# Side-chain substitutions in a nanobody against UPF0235 protein FZC35_01410

The target is UPF0235 protein FZC35_01410 from *Candidatus* Cytomitobacter indipagum.

Target sequence: MTKCYQEAHESCLQDFIEKLQDLNDITIKIKVTPKAKSSRIKKDKDLYKVYVTEPAKNGKANKAVIELIAKQFGVSKSNVIIKSGLTSREKIILIKAN

Starting nanobody, the first template (numbered sequentially): QVQLVESGGGSVQAGGSLRLSCAASGNTLDDYVMGWFRQAPGKEREGVAALTPNLELPYYADSVKGRFTVSLDNAKNTVYLQMNSLKPEDTALYYCAAGINFDARGRFDASLYDYWGQGTQVTVSA

Computed backbone of the complex, before any changes:
Amino acid sequence: MTKCYQEAHESCLQDFIEKLQDLNDITIKIKVTPKAKSSRIKKDKDLYKVYVTEPAKNGKANKAVIELIAKQFGVSKSNVIIKSGLTSREKIILIKAN
Amino acid sequence: QVQLVESGGGSVQAGGSLRLSCAASGNTLDDYVMGWFRQAPGKEREGVAALTPNLELPYYADSVKGRFTVSLDNAKNTVYLQMNSLKPEDTALYYCAAGINFDARGRFDASLYDYWGQGTQVTVSA
């Protein structure tokens, strides 16, 4: 700690930033296709295309979207939050690094 | 269903760089989690880096963060591991692996990977 503070203010900051990269929350834009033949997700530039087999009724597709994102991004389901577009196929998702 | 061939290993001095290649054949990588593992003599195999090609999302073990970079060339169906600022403790046999449809929370669990390359040796001298 002392060496980090004295010698390399930038080095301490860089090490801290690198650790935060694994802990950074990220926000992604998705477009959901419900009732797809298989569940999958693919990045297309600034958008993630999310396919779920569940219908868009009674929150079933939303639950499946959260589960698929958690699985594919390697985070817990509680860290996948629909920030906007709860009833829309186009959604903003917050993925917490926790 | 997929065959993996690593290349690019060799000997370098500490502080040097190497780029490992993992050429895949037999299938596209869209549905796989790709991993780089290493095993030093007398030690357990450990995960080093991983990539979800469909999400373009990389992961790194703490011991290599900031020094190693994993990437994908879709046209060549090849995953790369760029290794910079190499240390003697990076000396190991490096393996490329692929696992289909598994949960990326297990990305450094070798038991979840179905397909393995033969390995390429990396030796870093002091």

All structures and binding effects described here are computed, not measured.

## Mutant 1

Binder Leu55, in CDR2, rests against target Ile41, Tyr48, Gln72 and Phe73. Should phenylalanine take its place, predicted recognition will deteriorate. No reliable binding mode emerges; the rigid ring may fit this largely hydrophobic patch poorly.

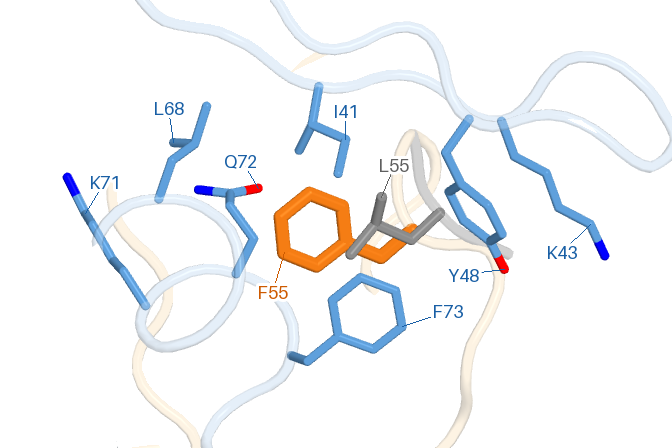
Phenylalanine (new, orange) in place of Leu55 (old, gray), overlaid on the template pose near target Ile41, Tyr48 and Phe73 (blue). Each close-up shows one of several predicted models, with close polar atoms joined by dashes; some don't hold up in repeat predictions, and the text doesn't count them.

## Mutant 2

Glycine replaces binder Leu55, and glutamate replaces Asp103, which touches target Lys71. With both, the modelled complex seems more loosely bound. Its geometry is uncertain. Losing leucine's hydrophobic surface is a plausible cause, though not an isolated one.

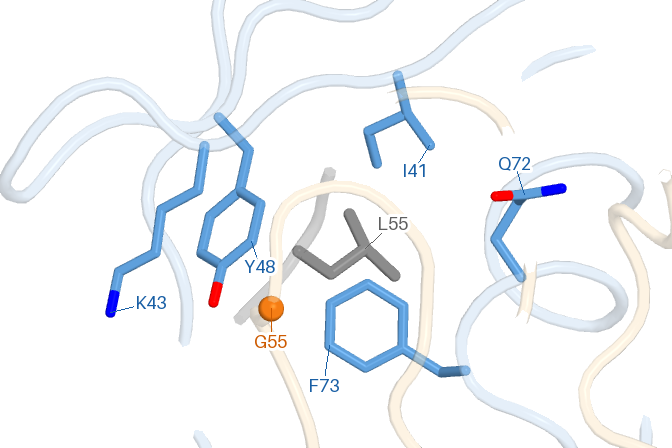
Glycine in place of Leu55, overlaid on the template pose near target Tyr48 and Phe73.

## Mutant 3

The same binder positions receive isoleucine in place of Leu55 and tryptophan in place of Asp103, and predicted affinity rises. This becomes the template. Both positions keep their partners, while the binder shifts and its Tyr59 and Ala104 lose hydrogen bonds. The contacts do not explain the gain.

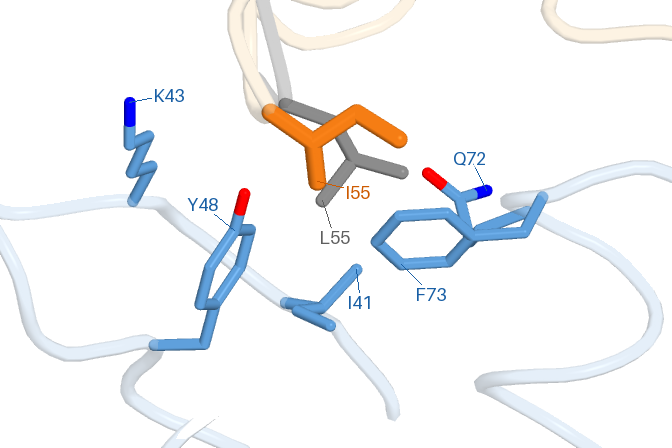
Isoleucine in place of Leu55, near target Ile41, Tyr48 and Phe73.

## Mutant 4

Binder Ile100 has no lasting target contact, while Trp103 touches target Lys71. Should valine replace the first and aspartate the second, predicted recognition will improve. Both are carried forward. Asp103 still meets that lysine, and binder Tyr59, Asn101 and Ala104 gain hydrogen bonds to the target, which may explain the benefit.

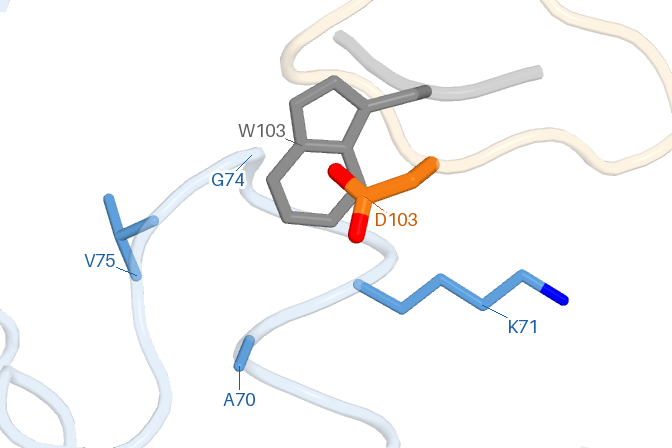
Aspartate in place of Trp103, near target Lys71.

## Mutant 5

Leucine replaces binder Ile55 on the hydrophobic patch, and glutamine replaces Phe102, which grazes target Lys71. With these, the modelled complex seems far more loosely bound and has no dependable geometry. The contacts offer little explanation, since leucine served in the starting design.

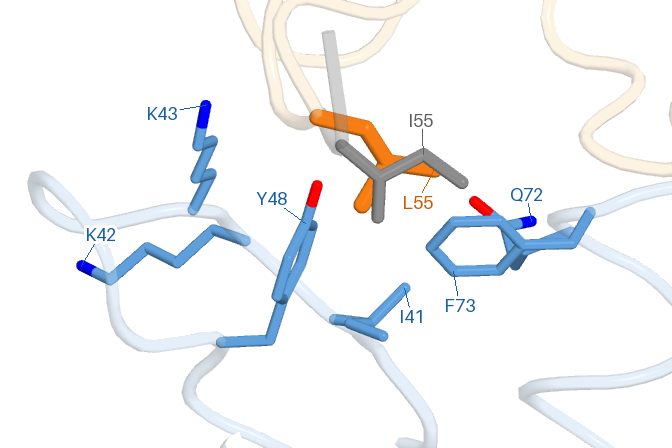
Leucine in place of Ile55, near target Ile41, Tyr48 and Phe73.

## Mutant 6

The same binder pair is modified through aspartate in place of Ile55 and tyrosine in place of Phe102, and predicted affinity falls sharply. The binder cannot be placed reliably. Burying a carboxylate on the hydrophobic patch is probably costly, although tyrosine may contribute.

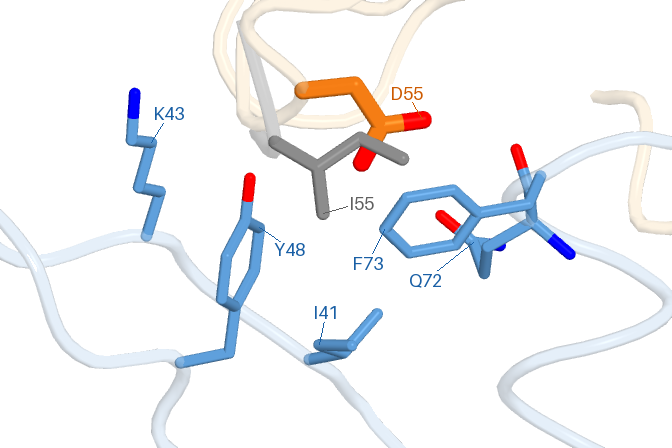
Aspartate in place of Ile55, overlaid on the template pose near target Tyr48 and Phe73.

## Mutant 7

Binder Phe102 grazes target Lys71, and binder Asp103 lies against it. Should arginine and glutamine respectively replace them, predicted recognition will improve. This becomes the template.

In a shifted pose, Arg102 lies along target Gln72, hydrogen-bonding to its backbone and side chain, while Gln103 meets target Gly74. Binder Ile55 leaves Gln72 but gains a backbone hydrogen bond to target Tyr48, and binder Asn74 bonds to target Lys42. These additions plausibly outweigh the hydrogen bonds lost by binder Tyr59 and Asn101.

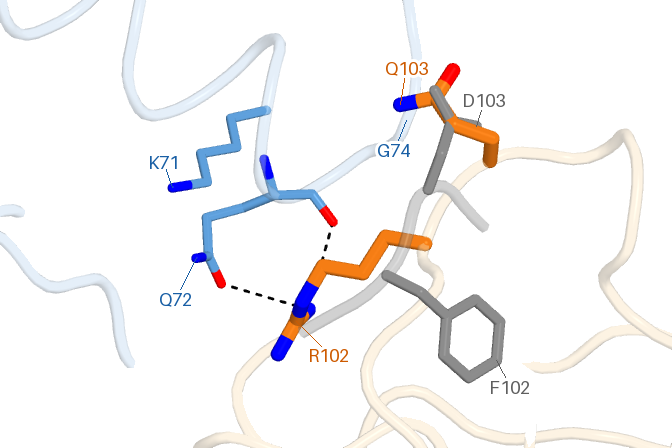
Arginine and glutamine in place of Phe102 and Asp103, near target Gln72 and Gly74, with the old binder overlaid on the new pose.

## Mutant 8

Binder Asp30 forms a salt bridge with target Lys42, and binder Leu57 touches target Phe73. With isoleucine in place of Asp30 and tyrosine in place of Leu57, the modelled complex seems much looser. No clear pose emerges; the lost charge, the added bulk or both could be responsible.

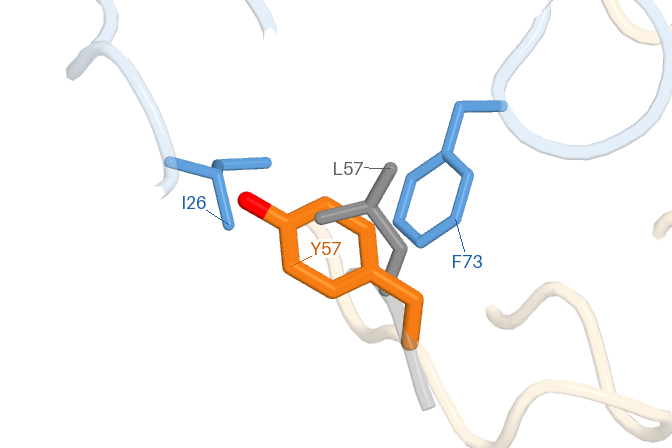
Tyrosine in place of Leu57, near target Ile26 and Phe73.

## Mutant 9

The binder takes serine in place of salt-bridging Asp30 and arginine in place of Ile55 on the hydrophobic patch, and predicted affinity falls steeply. Its placement is uncertain, perhaps because one charge pair disappears while a new charge confronts nonpolar surface.

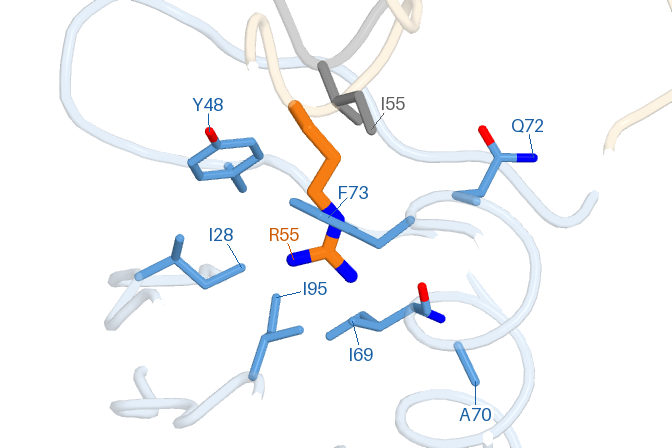
Arginine in place of Ile55, overlaid on the template pose near target Tyr48 and Phe73.

## Mutant 10

Binder Asn54 hydrogen-bonds to target Gln72 and the backbones of target Ile41 and Lys43. Should glutamate replace it, predicted recognition will deteriorate greatly, leaving no trustworthy pose. Glutamate is longer and lacks the amide's hydrogen-bond donor, so it probably cannot sustain this network.

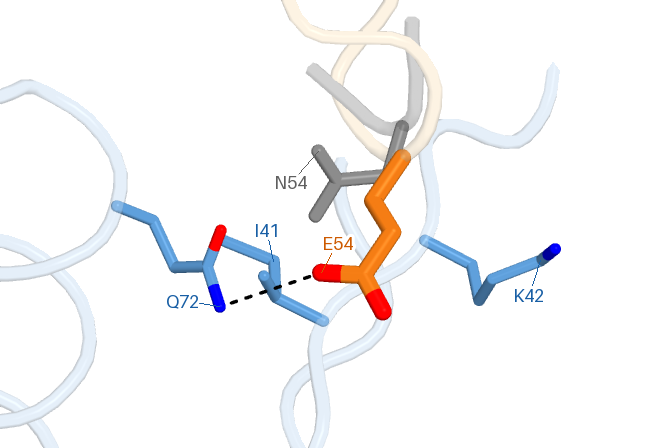
Glutamate in place of Asn54, near target Ile41 and Gln72.

## Mutant 11

Arginine replaces binder Glu56, the salt-bridge partner of target Lys43, and phenylalanine replaces Leu57, beside target Phe73. With both, the modelled complex seems far more loosely bound. Its arrangement is unresolved. Charge repulsion is a likely contributor, and the ring may add crowding.

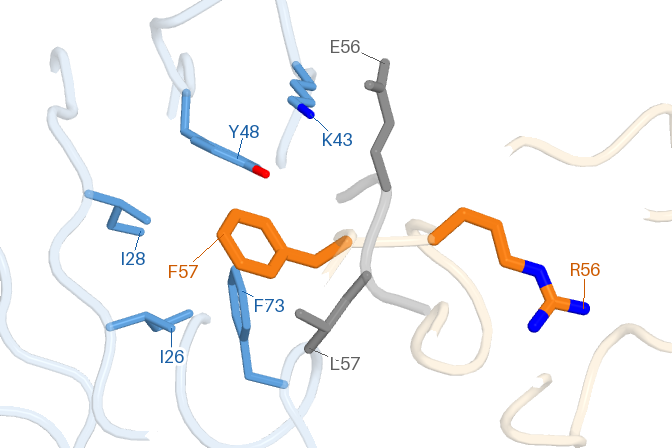
Arginine and phenylalanine in place of Glu56 and Leu57, near target Lys43 and Phe73.

## Mutant 12

The binder is modified through alanine in place of Pro58, which has no persistent target contact, and predicted affinity rises. This becomes the template. The pose shifts, and Ala58 only brushes target Asp22. Removing proline's backbone constraint may let CDR2 settle better.

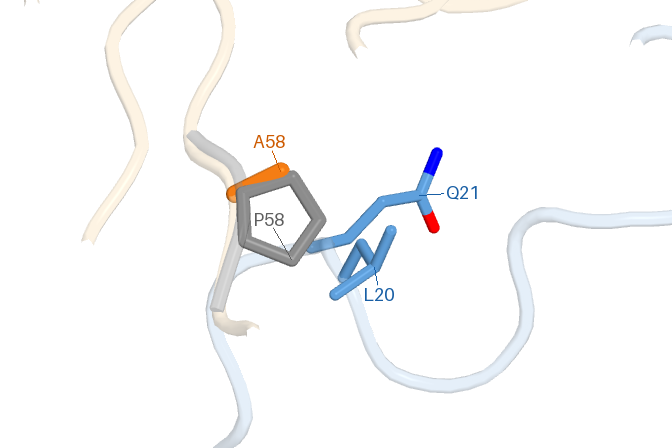
Alanine in place of Pro58, near target Leu20 and Gln21, with the old binder overlaid on the new pose.

## Mutant 13

Binder Ile55 and Leu57 both touch target Phe73 in the hydrophobic patch. Should leucine and aspartate respectively replace them, predicted recognition will deteriorate severely. No convincing pose remains. A carboxylate may suit the aromatic surface poorly, though leucine's share is unknown.

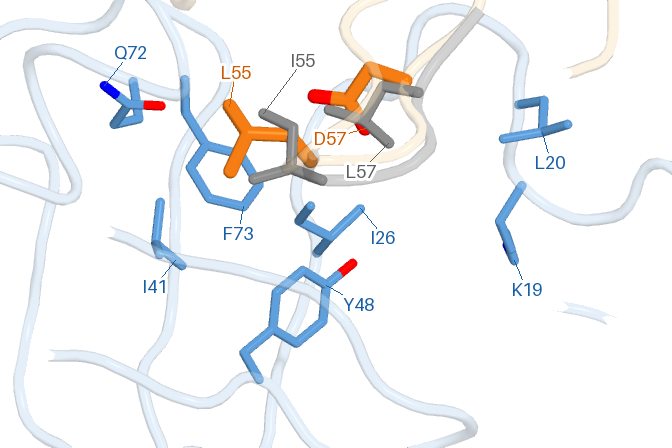
Leucine and aspartate in place of Ile55 and Leu57, overlaid on the template pose near target Tyr48 and Phe73.

## Mutant 14

Aspartate replaces binder Glu56, paired with target Lys43, and serine replaces Ala58, which brushes target Asp22. With these, the modelled complex seems much more loosely bound. The binder docks differently, with Ser58 lacking steady contact. The salt bridge survives, suggesting that this charge pair alone is insufficient.

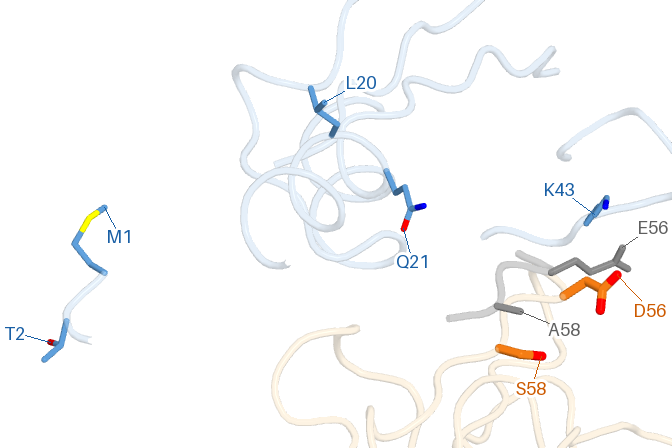
Aspartate and serine in place of Glu56 and Ala58, with target Leu20, Gln21 and Lys43.

## Mutant 15

The binder takes histidine in place of Arg102, which hydrogen-bonds to target Gln72, and predicted affinity falls sharply. In a shifted pose, histidine touches target Lys71 and Gln72 without those bonds, and binder Ile55 loses its bond to target Tyr48. Arginine's reach and hydrogen-bond donors appear to matter.

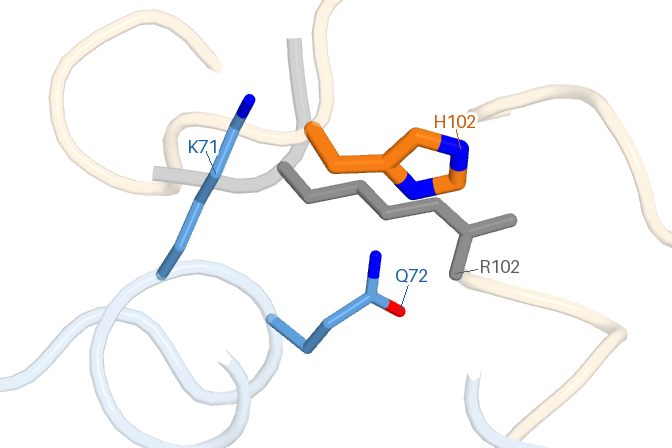
Histidine in place of Arg102, near target Lys71 and Gln72, with the old binder overlaid on the new pose.

## Mutant 16

Isoleucine replaces binder Pro53, which lacks steady contact, and tyrosine replaces Arg102, the partner of target Gln72. With both, the modelled complex seems far looser. The binder sits differently, and neither new residue holds the target. Losing arginine's hydrogen bonds probably contributes again.

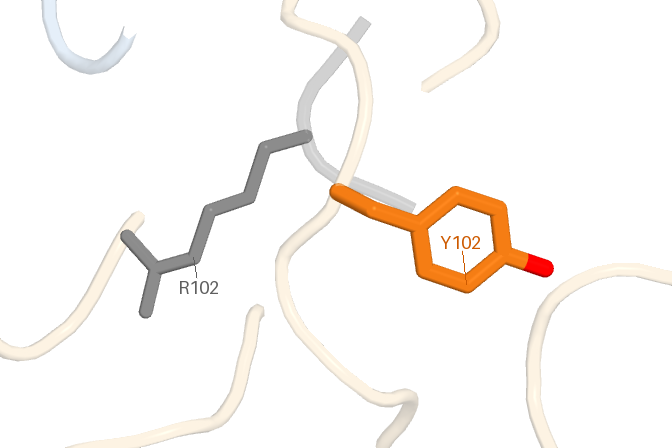
Tyrosine in place of Arg102, with the old binder overlaid on the new pose and no target residue close enough to draw.

## Mutant 17

Binder Asn54 bonds to target Ile41, Lys43 and Gln72, whereas binder Arg107 has no stable target partner. Should alanine and glutamate respectively replace them, predicted recognition will deteriorate greatly. The pose shifts, and Ala54 keeps only the backbone bond to target Lys43. The missing amide is the likelier cause, although the charge reversal may also matter.

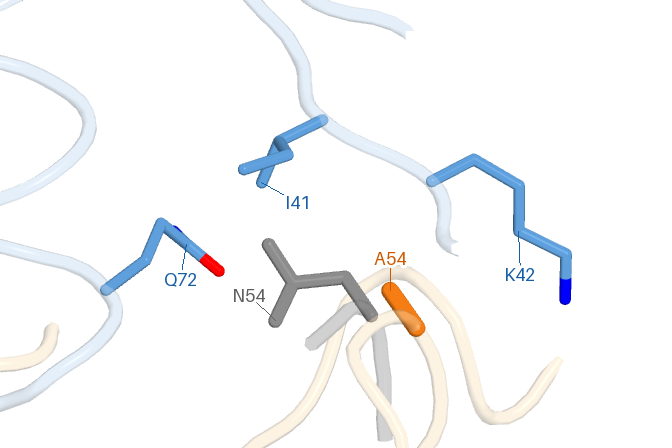
Alanine in place of Asn54, near target Ile41 and Gln72.

## Mutant 18

The binder receives glycine in place of hydrogen-bonding Asn54 and tyrosine in place of Ala58, near target Asp22, and predicted affinity falls steeply. In a different pose, Gly54 keeps only the backbone bond to target Lys43, and Tyr58 finds no steady partner. Amide loss and an altered loop shape may both contribute.

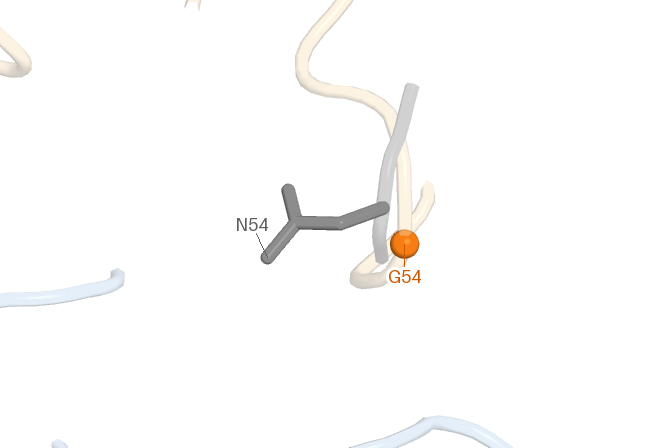
Glycine in place of Asn54, with the old binder overlaid on the new pose and no target residue close enough to draw.

## What the target asks of a binder

Mutant 12 is the best design, predicted to bind far better than the start. It carries Ile55, Ala58, Val100, Arg102 and Gln103.

Final sequence: QVQLVESGGGSVQAGGSLRLSCAASGNTLDDYVMGWFRQAPGKEREGVAALTPNIELAYYADSVKGRFTVSLDNAKNTVYLQMNSLKPEDTALYYCAAGVNRQARGRFDASLYDYWGQGTQVTVSA

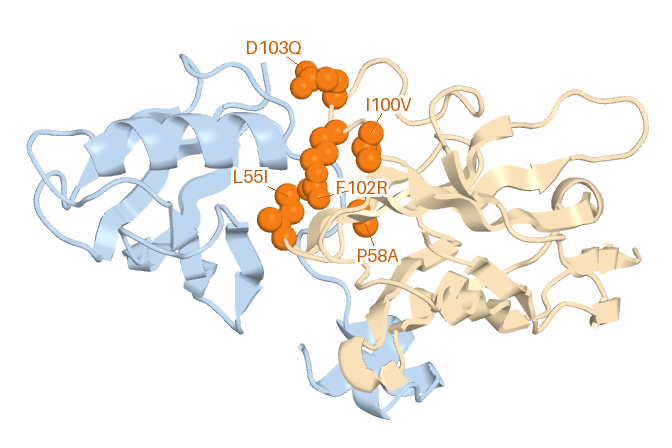
The final complex, with the target pale blue, the binder pale orange and side chains that differ from the start as orange spheres.

The predictions favor aliphatic side chains at binder positions 55 and 57, with isoleucine against target Ile41, Tyr48 and Phe73, and leucine against Phe73. Around them they favor hydrogen-bond donors of suitable reach: binder Asn54 for target Ile41 and Gln72, and binder Arg102 for the same glutamine. Single substitutions support both donors, as well as alanine over proline at position 58.

Acidic binder Asp30 and Glu56 pair with target Lys42 and Lys43, and binder Gln103 rests on target Gly74, but these positions change only in double mutants, so their separate worth is less certain.

The predictions disfavor phenylalanine at binder position 55, glutamate at 54 and histidine at 102. On the weaker evidence of paired substitutions, they also disfavor charges at 55 or 57, aromatic rings at 57, very small residues at 54 or 55, and removal of either acid.